A phenylalanine on one of the target's helices, with a glutamate and a histidine close by, was the landmark of this site, offering an aromatic surface among polar neighbours. The target was a flavin reductase family protein from Pseudonocardiaceae, and the binder was a 66-residue, three-helix miniprotein. All structures and binding verdicts here came from computation, and none was measured.

Target sequence: MDADTFRHAMAQLAAPLTVLTCYGPSGEPIGLTVNAVCSVSASPPLVAVCLNRSNYSHDMVVAARRVCLHVLEPGQEGLAFHFAKPIDRFAGVSVLHGDAPELGDVRLRILCTPDGVRDGGDHTILLGRVVSVVSPEEGDGGGLVWHRRGPVDARRSA

Starting binder: MELTFEEKYDRLEAIVVEARKSGKDMDAVFDENDELVESILKDLRDNFGPDEEEEFKQVIYILANN

Backbone model:
């Protein structure tokens, strides 16, 4: 099977585009678009991410203390396109700095600790142990999906 | 006269962003800009290797099907 036939078929799979971020060994932000993220286990909570071995960020991602997966929603194609570039991925990009760089409002942010690798041919299959998930809700104008712990919701009553 | 890889990439990115704001069909957008897309693919192959070209094609295919 030629590579073009394979890619065309795989694009038919309903996999959302995701941007993976982490910090490199010098504290520099790392980010790249990935399209092969799947659920692996609920107990322990594991995801798998496929990383192209030839990607400039590959070794830094595999060695990172934390990685953050930003599951994109429709309308964020520009963000996915931006992080598919092999160089200068953070030029002109605003980030919030935490355990990993955060790219603002996306459908779902999944914070992981790398927890092993497997051989995936031209890709590395990275297992990520899920530490936390955040789903910024569209309910800012309606109802909240999750309850805030502690003091009342800061957006409405401090 | 000749755009650098960075300039070509930034230009296509701006087109993608504007197309989404305008509600355009992304498949049609890549077709309308096929010369720019092919030029970027060539630069990726020549300067970063065929695996980077293949990854970019995959992203294009996925965006075009959304």
């Amino acid at each position: 099977m030629d590579a073009d036939t394979f890619r065309h078929a795989m694009a038919q799979l309903a996999a959302p585009l995701t941007v993976l971020t982490c910090y490199g060994p010098s504290g520099e932000p790392i980010g790249l678009t990935v399209n092969a993220v799947c659920s692996v286990s609920a107990s322990p909570p594991l995801v798998a991410v496929c990383l192209n071995r030839s990607n400039y960020s590959h070794d830094m991602v595999v060695a990172a203390r934390r990685v953050c997966l930003h599951v994109l929603e429709p309308g964020q194609e520009g963000l996915a396109f931006h992080f598919a570039k092999p160089i200068d991925r953070f030029a002109g990009v605003s980030v919030l700095h935490g355990d990993a760089p955060e790219l603002g409002d996306v459908r779902l942010r999944i914070l992981c600790t790398p927890d092993g690798v497997r051989d995936g041919g031209d890709h590395t299959i990275l297992l990520g142990r899920v530490v936390s998930v955040v789903s910024p809700e569209e309910g800012d104008g309606g109802g909240l999906v999750w309850h805030r712990r502690g003091p009342v919701d800061a957006r409405r009553s401090a | 006269m000749e755009l650098t890889f960075e300039e070509k990439y930034d230009r296509l990115e701006a087109i993608v962003v504007e197309a989404r704001k305008s509600g355009k069909d992304m498949d049609a957008v890549f077709d309308e800009n096929d010369e720019l897309v092919e030029s970027i693919l060539k630069d990726l192959r020549d300067n970063f290797g065929p695996d980077e070209e293949e990854e970019f094609k995959q992203v294009i295919y996925i965006l075009a099907n959304n």

In the starting model, the binder's first helix ran along the target's E77, F81 and H82 to the loop holding K85, P86 and I87. The second helix touched both ends of that stretch, and the third reached toward the target's R7, L17 and N35. Each mutant was made from the working design, the best one so far, and compared with it.

The first swap was F48K, in the binder's second helix, where the phenylalanine rested against the target's P86 and I87. Predicted binding worsened. The mutant could not be placed on the target with confidence, so its contacts were unknown. A charged, flexible lysine was probably a poor substitute for a ring on this nonpolar patch.

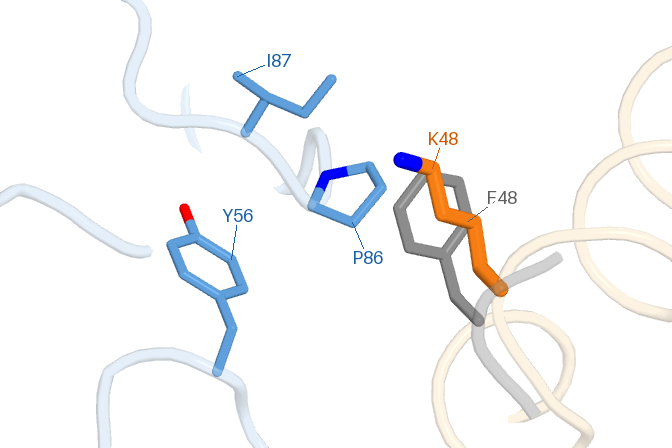
F48K beside the target's Y56, P86 and I87, with the old side chain in gray, the new one in orange and target residues in blue. In every panel, a dashed line is a polar contact in that particular model; a bond that most other predictions lack is treated as absent in the text.

R20K+F48E changed the same ring along with a first-helix arginine that touched the target's G75 and formed a salt bridge with E77. The complex was predicted to be far weaker, and again no reliable pose emerged. A charge at binder position 48 was a likely culprit, though the shorter lysine may also have served E77 less well.

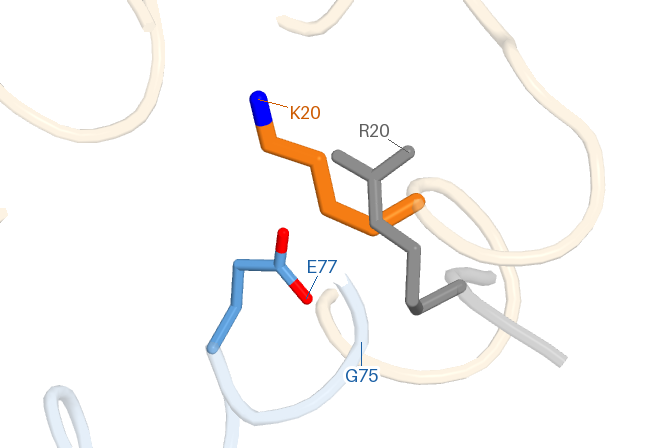
R20K with the target's G75 and E77.

I62L altered a third-helix isoleucine lying against the target's A11, L17 and N35. Computed affinity roughly matched the working design, and the swap was not kept. Leucine retained L17 and N35 but left A11, suggesting that the exact branching mattered little here.

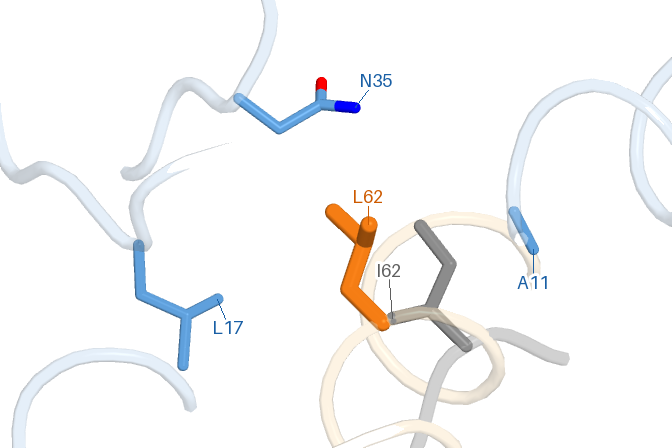
I62L with the target's A11, L17 and N35.

F5L replaced a ring near the start of the first helix that leaned on the target's K85 and P86. With this swap, binding was expected to weaken. The pose became uncertain, perhaps because leucine was too short to cover the lysine's hydrocarbon stem and the neighbouring proline.

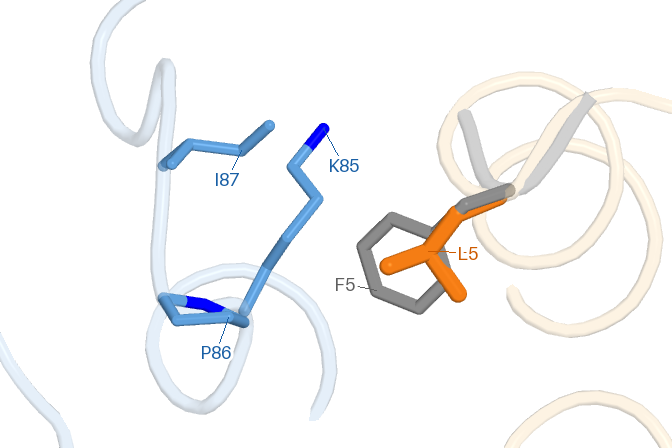
F5L laid onto the earlier pose, with the target's K85, P86 and I87.

Y9W+V59I enlarged residues in the first and third helices. The tyrosine had touched the target's F81 and K85 and hydrogen-bonded to the backbone there, while the valine met A84. The model expected improved binding, and this became the working design. Tryptophan spread over the target's F81, A84, K85 and P86, and isoleucine added T33. The wider nonpolar coverage seemed to outweigh losing the tyrosine's hydrogen bonds and the salt bridge from binder D10 to target K85, although neither swap was tested alone.

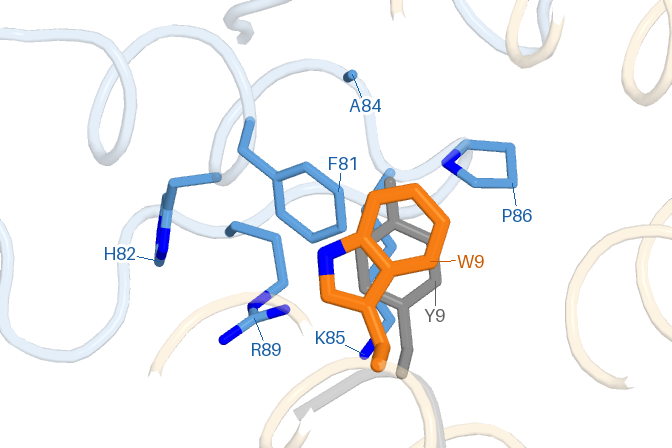
Y9W with the target's F81, A84, K85 and P86.

W9Y+M26T took that broad tryptophan back to tyrosine and shortened a second-helix methionine that lay against the target's E77. Modelled binding worsened. Tyrosine recovered its backbone hydrogen bonds but gave up the target's A84 and P86, threonine made no lasting contact, and binder V16 slipped off F81. Both swaps reduced coverage, so either could have been responsible.

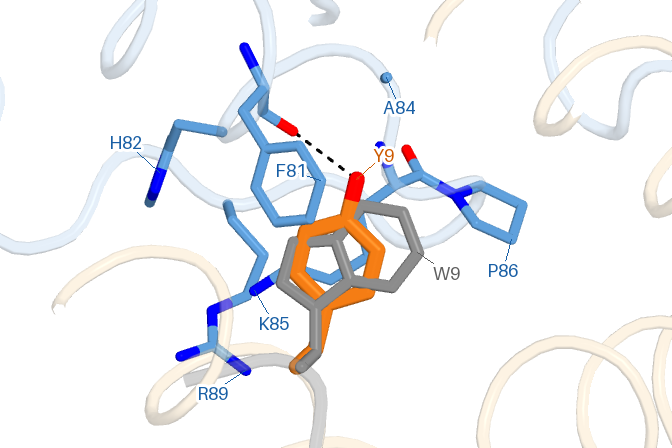
W9Y with the target's F81, A84, K85 and P86.

V17R+K57R changed a first-helix valine that only grazed the target's G78 and a third-helix lysine that lay against the like-charged R7. The complex was predicted to be about as tight as before, and the pair was set aside. Binder R17 touched G78 and hydrogen-bonded to its backbone, while R57 had no stable partner. The gain and loss may have cancelled, or both may have been minor.

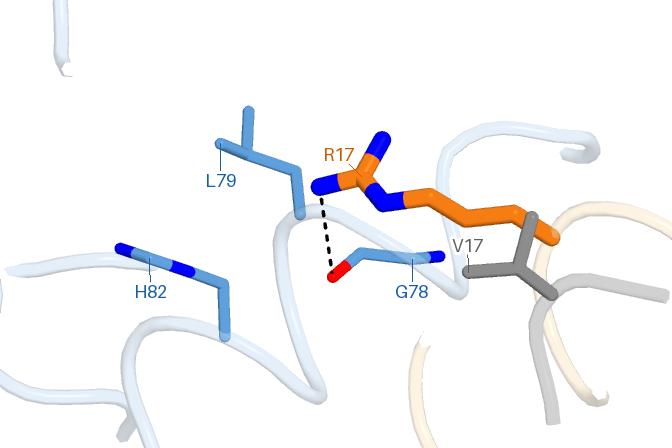
V17R with the target's G78, L79 and H82.

D51L+E52H removed neighbouring acids at the start of the third helix. The aspartate had touched the target's S54 and made a backbone hydrogen bond with N52, while the glutamate brushed S54, N55 and P86. Predicted affinity fell sharply, and the model found no dependable pose. These acids may have suited the polar target loop, or stabilised the beginning of their own helix, as acidic residues often do.

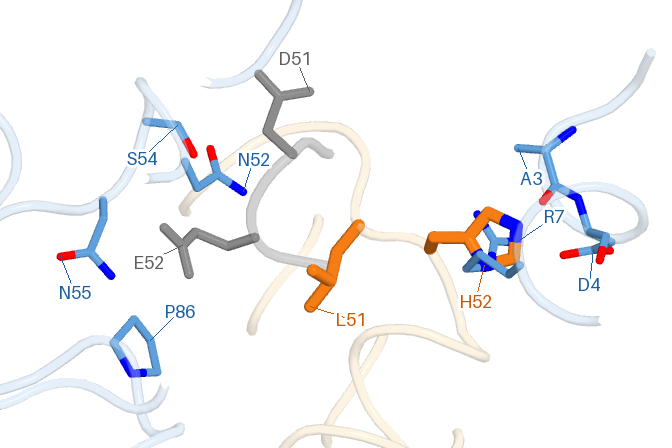
D51L+E52H laid onto the earlier pose, with the target's N52, S54, N55 and P86.

M26L, on its own, replaced the methionine that rested against the target's E77. Binding was expected to improve, and the swap joined the working design. Leucine kept the same partner, while binder R20 lost touch with the target's G75, so the contacts did not explain the gain. Leucine may have offered a less flexible fit while keeping the reach that threonine lacked.

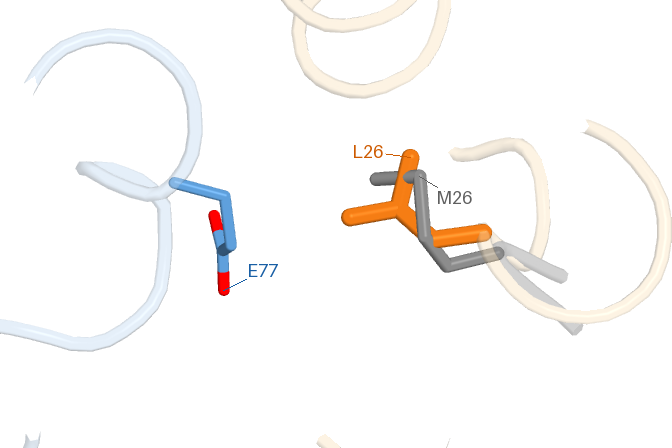
M26L with the target's E77.

E13Q+Y61H changed a first-helix glutamate that lay against the target's F81 and H82, hydrogen-bonded to H82 and formed a salt bridge with R89, along with a third-helix tyrosine touching R7. The model expected diminished binding. Glutamine stayed against both rings but lost the polar links, and histidine still met R7. Salt bridges from binder E6 and D10 also shifted. The missing carboxylate was the likelier cause, though the pairing left that open.

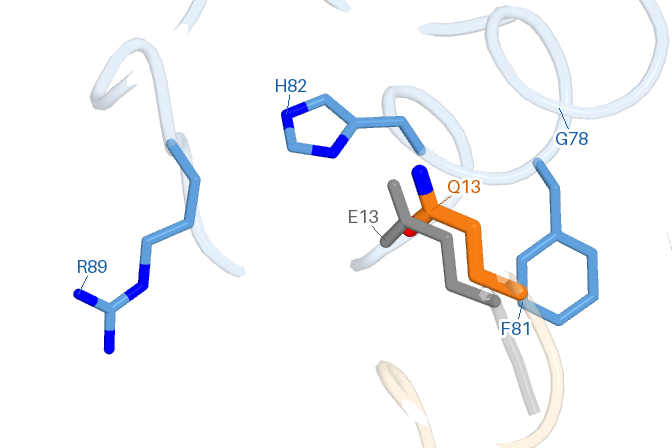
E13Q with the target's F81, H82 and R89.

F5L+V17F removed the ring that now rested on the target's K85 and added one in place of the valine skimming G78. Computed binding worsened. Leucine held no lasting contact, the new phenylalanine settled on G78, and binder V16 and E52 lost their links to the target's F81 and N55, respectively. As F5L alone had also scored poorly, the new ring apparently failed to compensate for it.

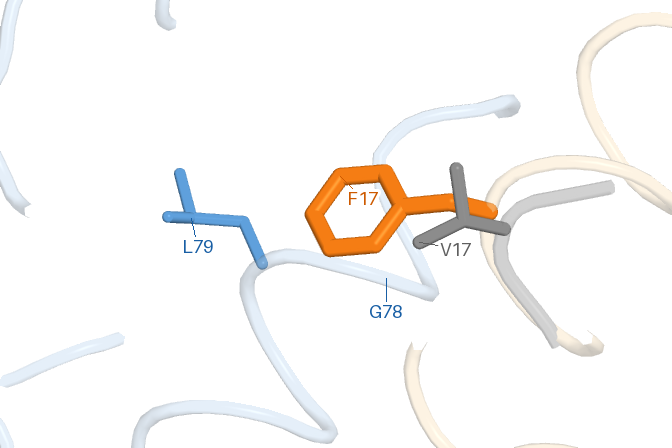
V17F with the target's G78 and L79.

L12M+I62R replaced a first-helix leucine touching the target's F81 and the isoleucine against A11, L17 and N35. The complex was predicted to bind more tightly, and both swaps were carried forward. Methionine stayed on F81, while arginine kept L17 and N35 and added a hydrogen bond to N35. Elsewhere, binder W9 gained a hydrogen bond to the F81 backbone, and binder F56 reached the target's A84. Arginine's nonpolar stem and polar tip plausibly suited this mixed surface, but methionine's share could not be separated.

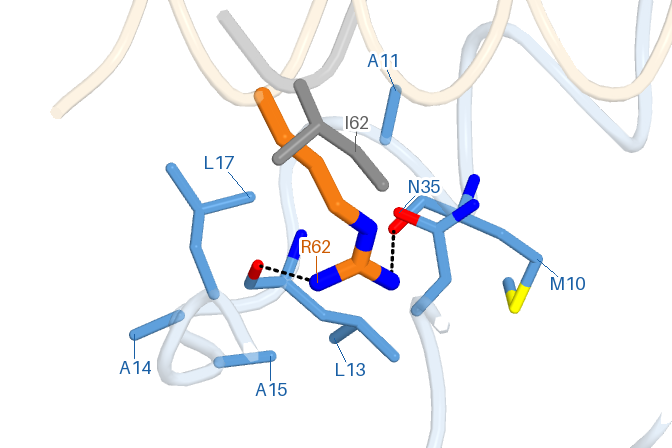
I62R with the target's A11, L17 and N35.

E13Y put a ring in place of the glutamate that touched the target's F81 and hydrogen-bonded to H82. Predicted affinity decreased. Tyrosine reached more widely, adding the target's G78 and R148, but made no hydrogen bond to H82. Binder W9 also lost its bond to the F81 backbone, and binder E52 let go of N55. As with glutamine, contact without the H82 bond seemed insufficient.

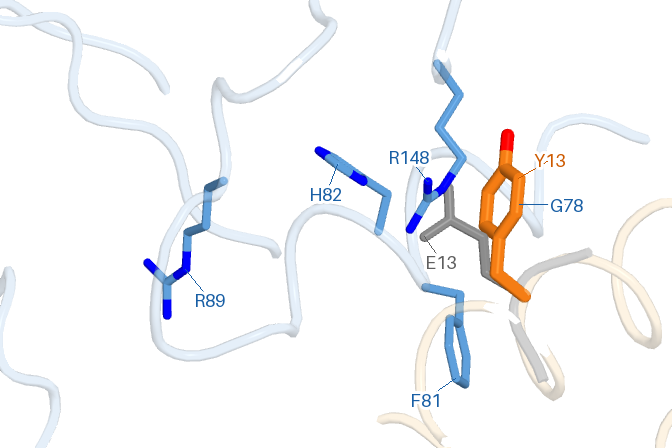
E13Y with the target's G78, F81, H82 and R148.

F48Y added a hydroxyl to the ring covering the target's P86 and I87. Binding was expected to stay about the same, so phenylalanine remained. Tyrosine held P86 but not I87, and binder N66 lost a hydrogen bond to the target's E77. Set beside the charged replacements, this suggested that a ring against the proline met the position's main need.

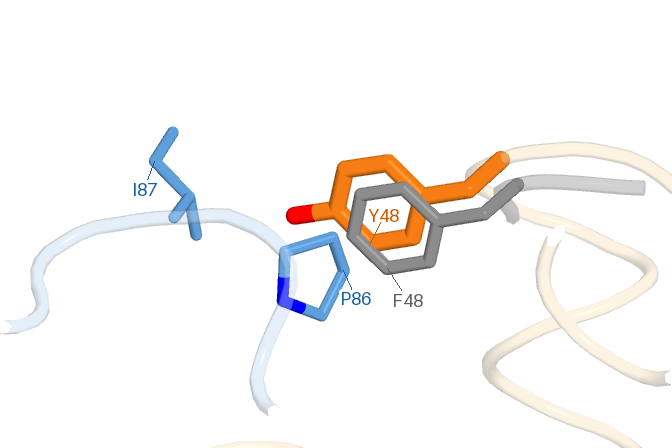
F48Y with the target's P86 and I87.

E13Y+N65H again replaced the glutamate bonded to the target's H82, together with an asparagine near the binder's C-terminus that just reached A11. The model expected weaker binding. Tyrosine lay against the target's G78, F81 and H82, histidine found no steady partner, and binder W9 again lost its backbone hydrogen bond. The tyrosine probably accounted for the decline, as it had been unfavourable alone.

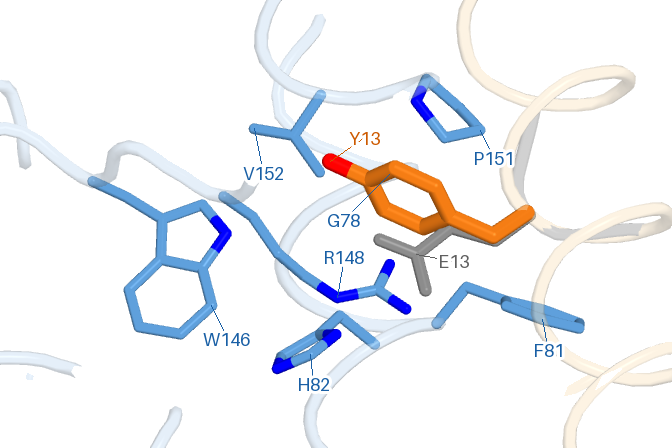
E13Y with the target's G78, F81 and H82, the old binder laid onto the new pose.

K57L replaced a third-helix lysine that by then had no consistent target contact. Predicted binding held, and the swap was not adopted. Leucine touched the target's R7, while binder F56 and L63 lost contact with A84 and F81, respectively. Together with the earlier arginine result, this pointed to a tolerant position.

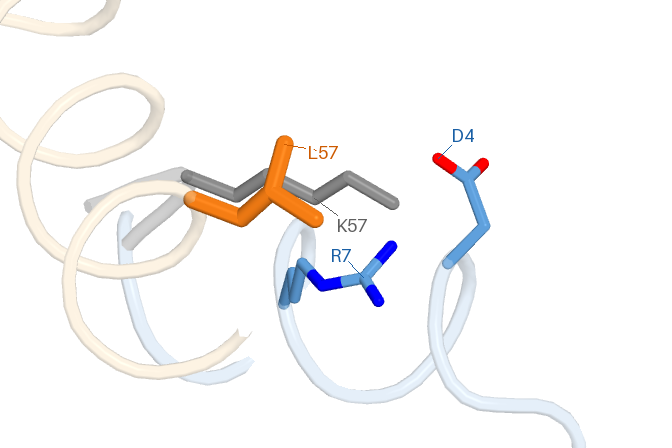
K57L with the target's D4 and R7.

V16Y+E54D enlarged a first-helix valine nestled against the target's E77 and F81 and shortened a third-helix glutamate salt-bridged to R7. The complex was predicted to bind far less tightly. Both new residues kept those partners, but binder L26 and N66 came away from the target's E77, and binder L63 left L17. The bulky tyrosine may have pried its neighbours off the surface, although a contribution from aspartate could not be excluded.

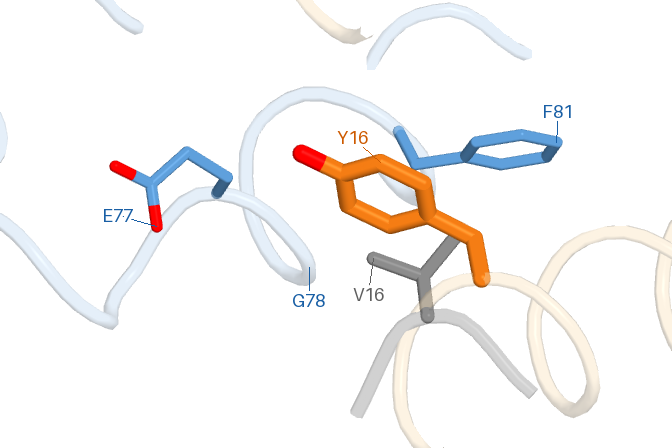
V16Y with the target's E77, G78 and F81.

The best design overall carried Y9W, L12M, M26L, V59I and I62R. It had a confidently modelled interface and was predicted to bind far better than the start.

Final binder: MELTFEEKWDRMEAIVVEARKSGKDLDAVFDENDELVESILKDLRDNFGPDEEEEFKQIIYRLANN

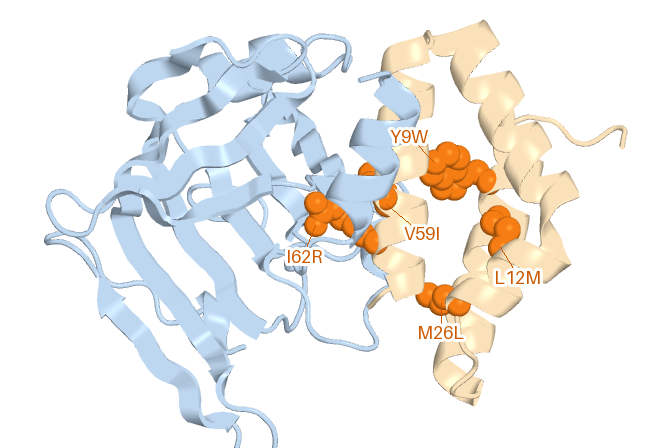
The whole final complex, with the target in pale blue, the binder in pale orange and the side chains that differ from the start as orange spheres.

The predictions favoured a nonpolar enclosure around the target's F81, formed by binder W9, M12, V16, F56, I60 and L63, with I59 covering the nearby T33 and A84. They also favoured aromatic rings at binder positions 5 and 48 against the target's K85 to I87 loop, and leucine at 26 beside E77. The best polar arrangement had binder E13 bonded to the target's H82, R20 paired with E77, R62 bonded to N35, E54 paired with R7, and D51 and E52 facing N52 and N55. Several of these preferences rested on paired swaps or modelled contacts alone.

The clearest things to avoid were a charge at binder position 48, leucine at 5 and tyrosine at 13. Less certainly, the predictions disfavoured bulk at 16, a short side chain at 26 and removal of the acids at 51 and 52. Extra contacts from positions 17 and 57 brought no predicted gain, so the models favoured a close fit around the target's F81, with its polar neighbours satisfied, over a wider footprint.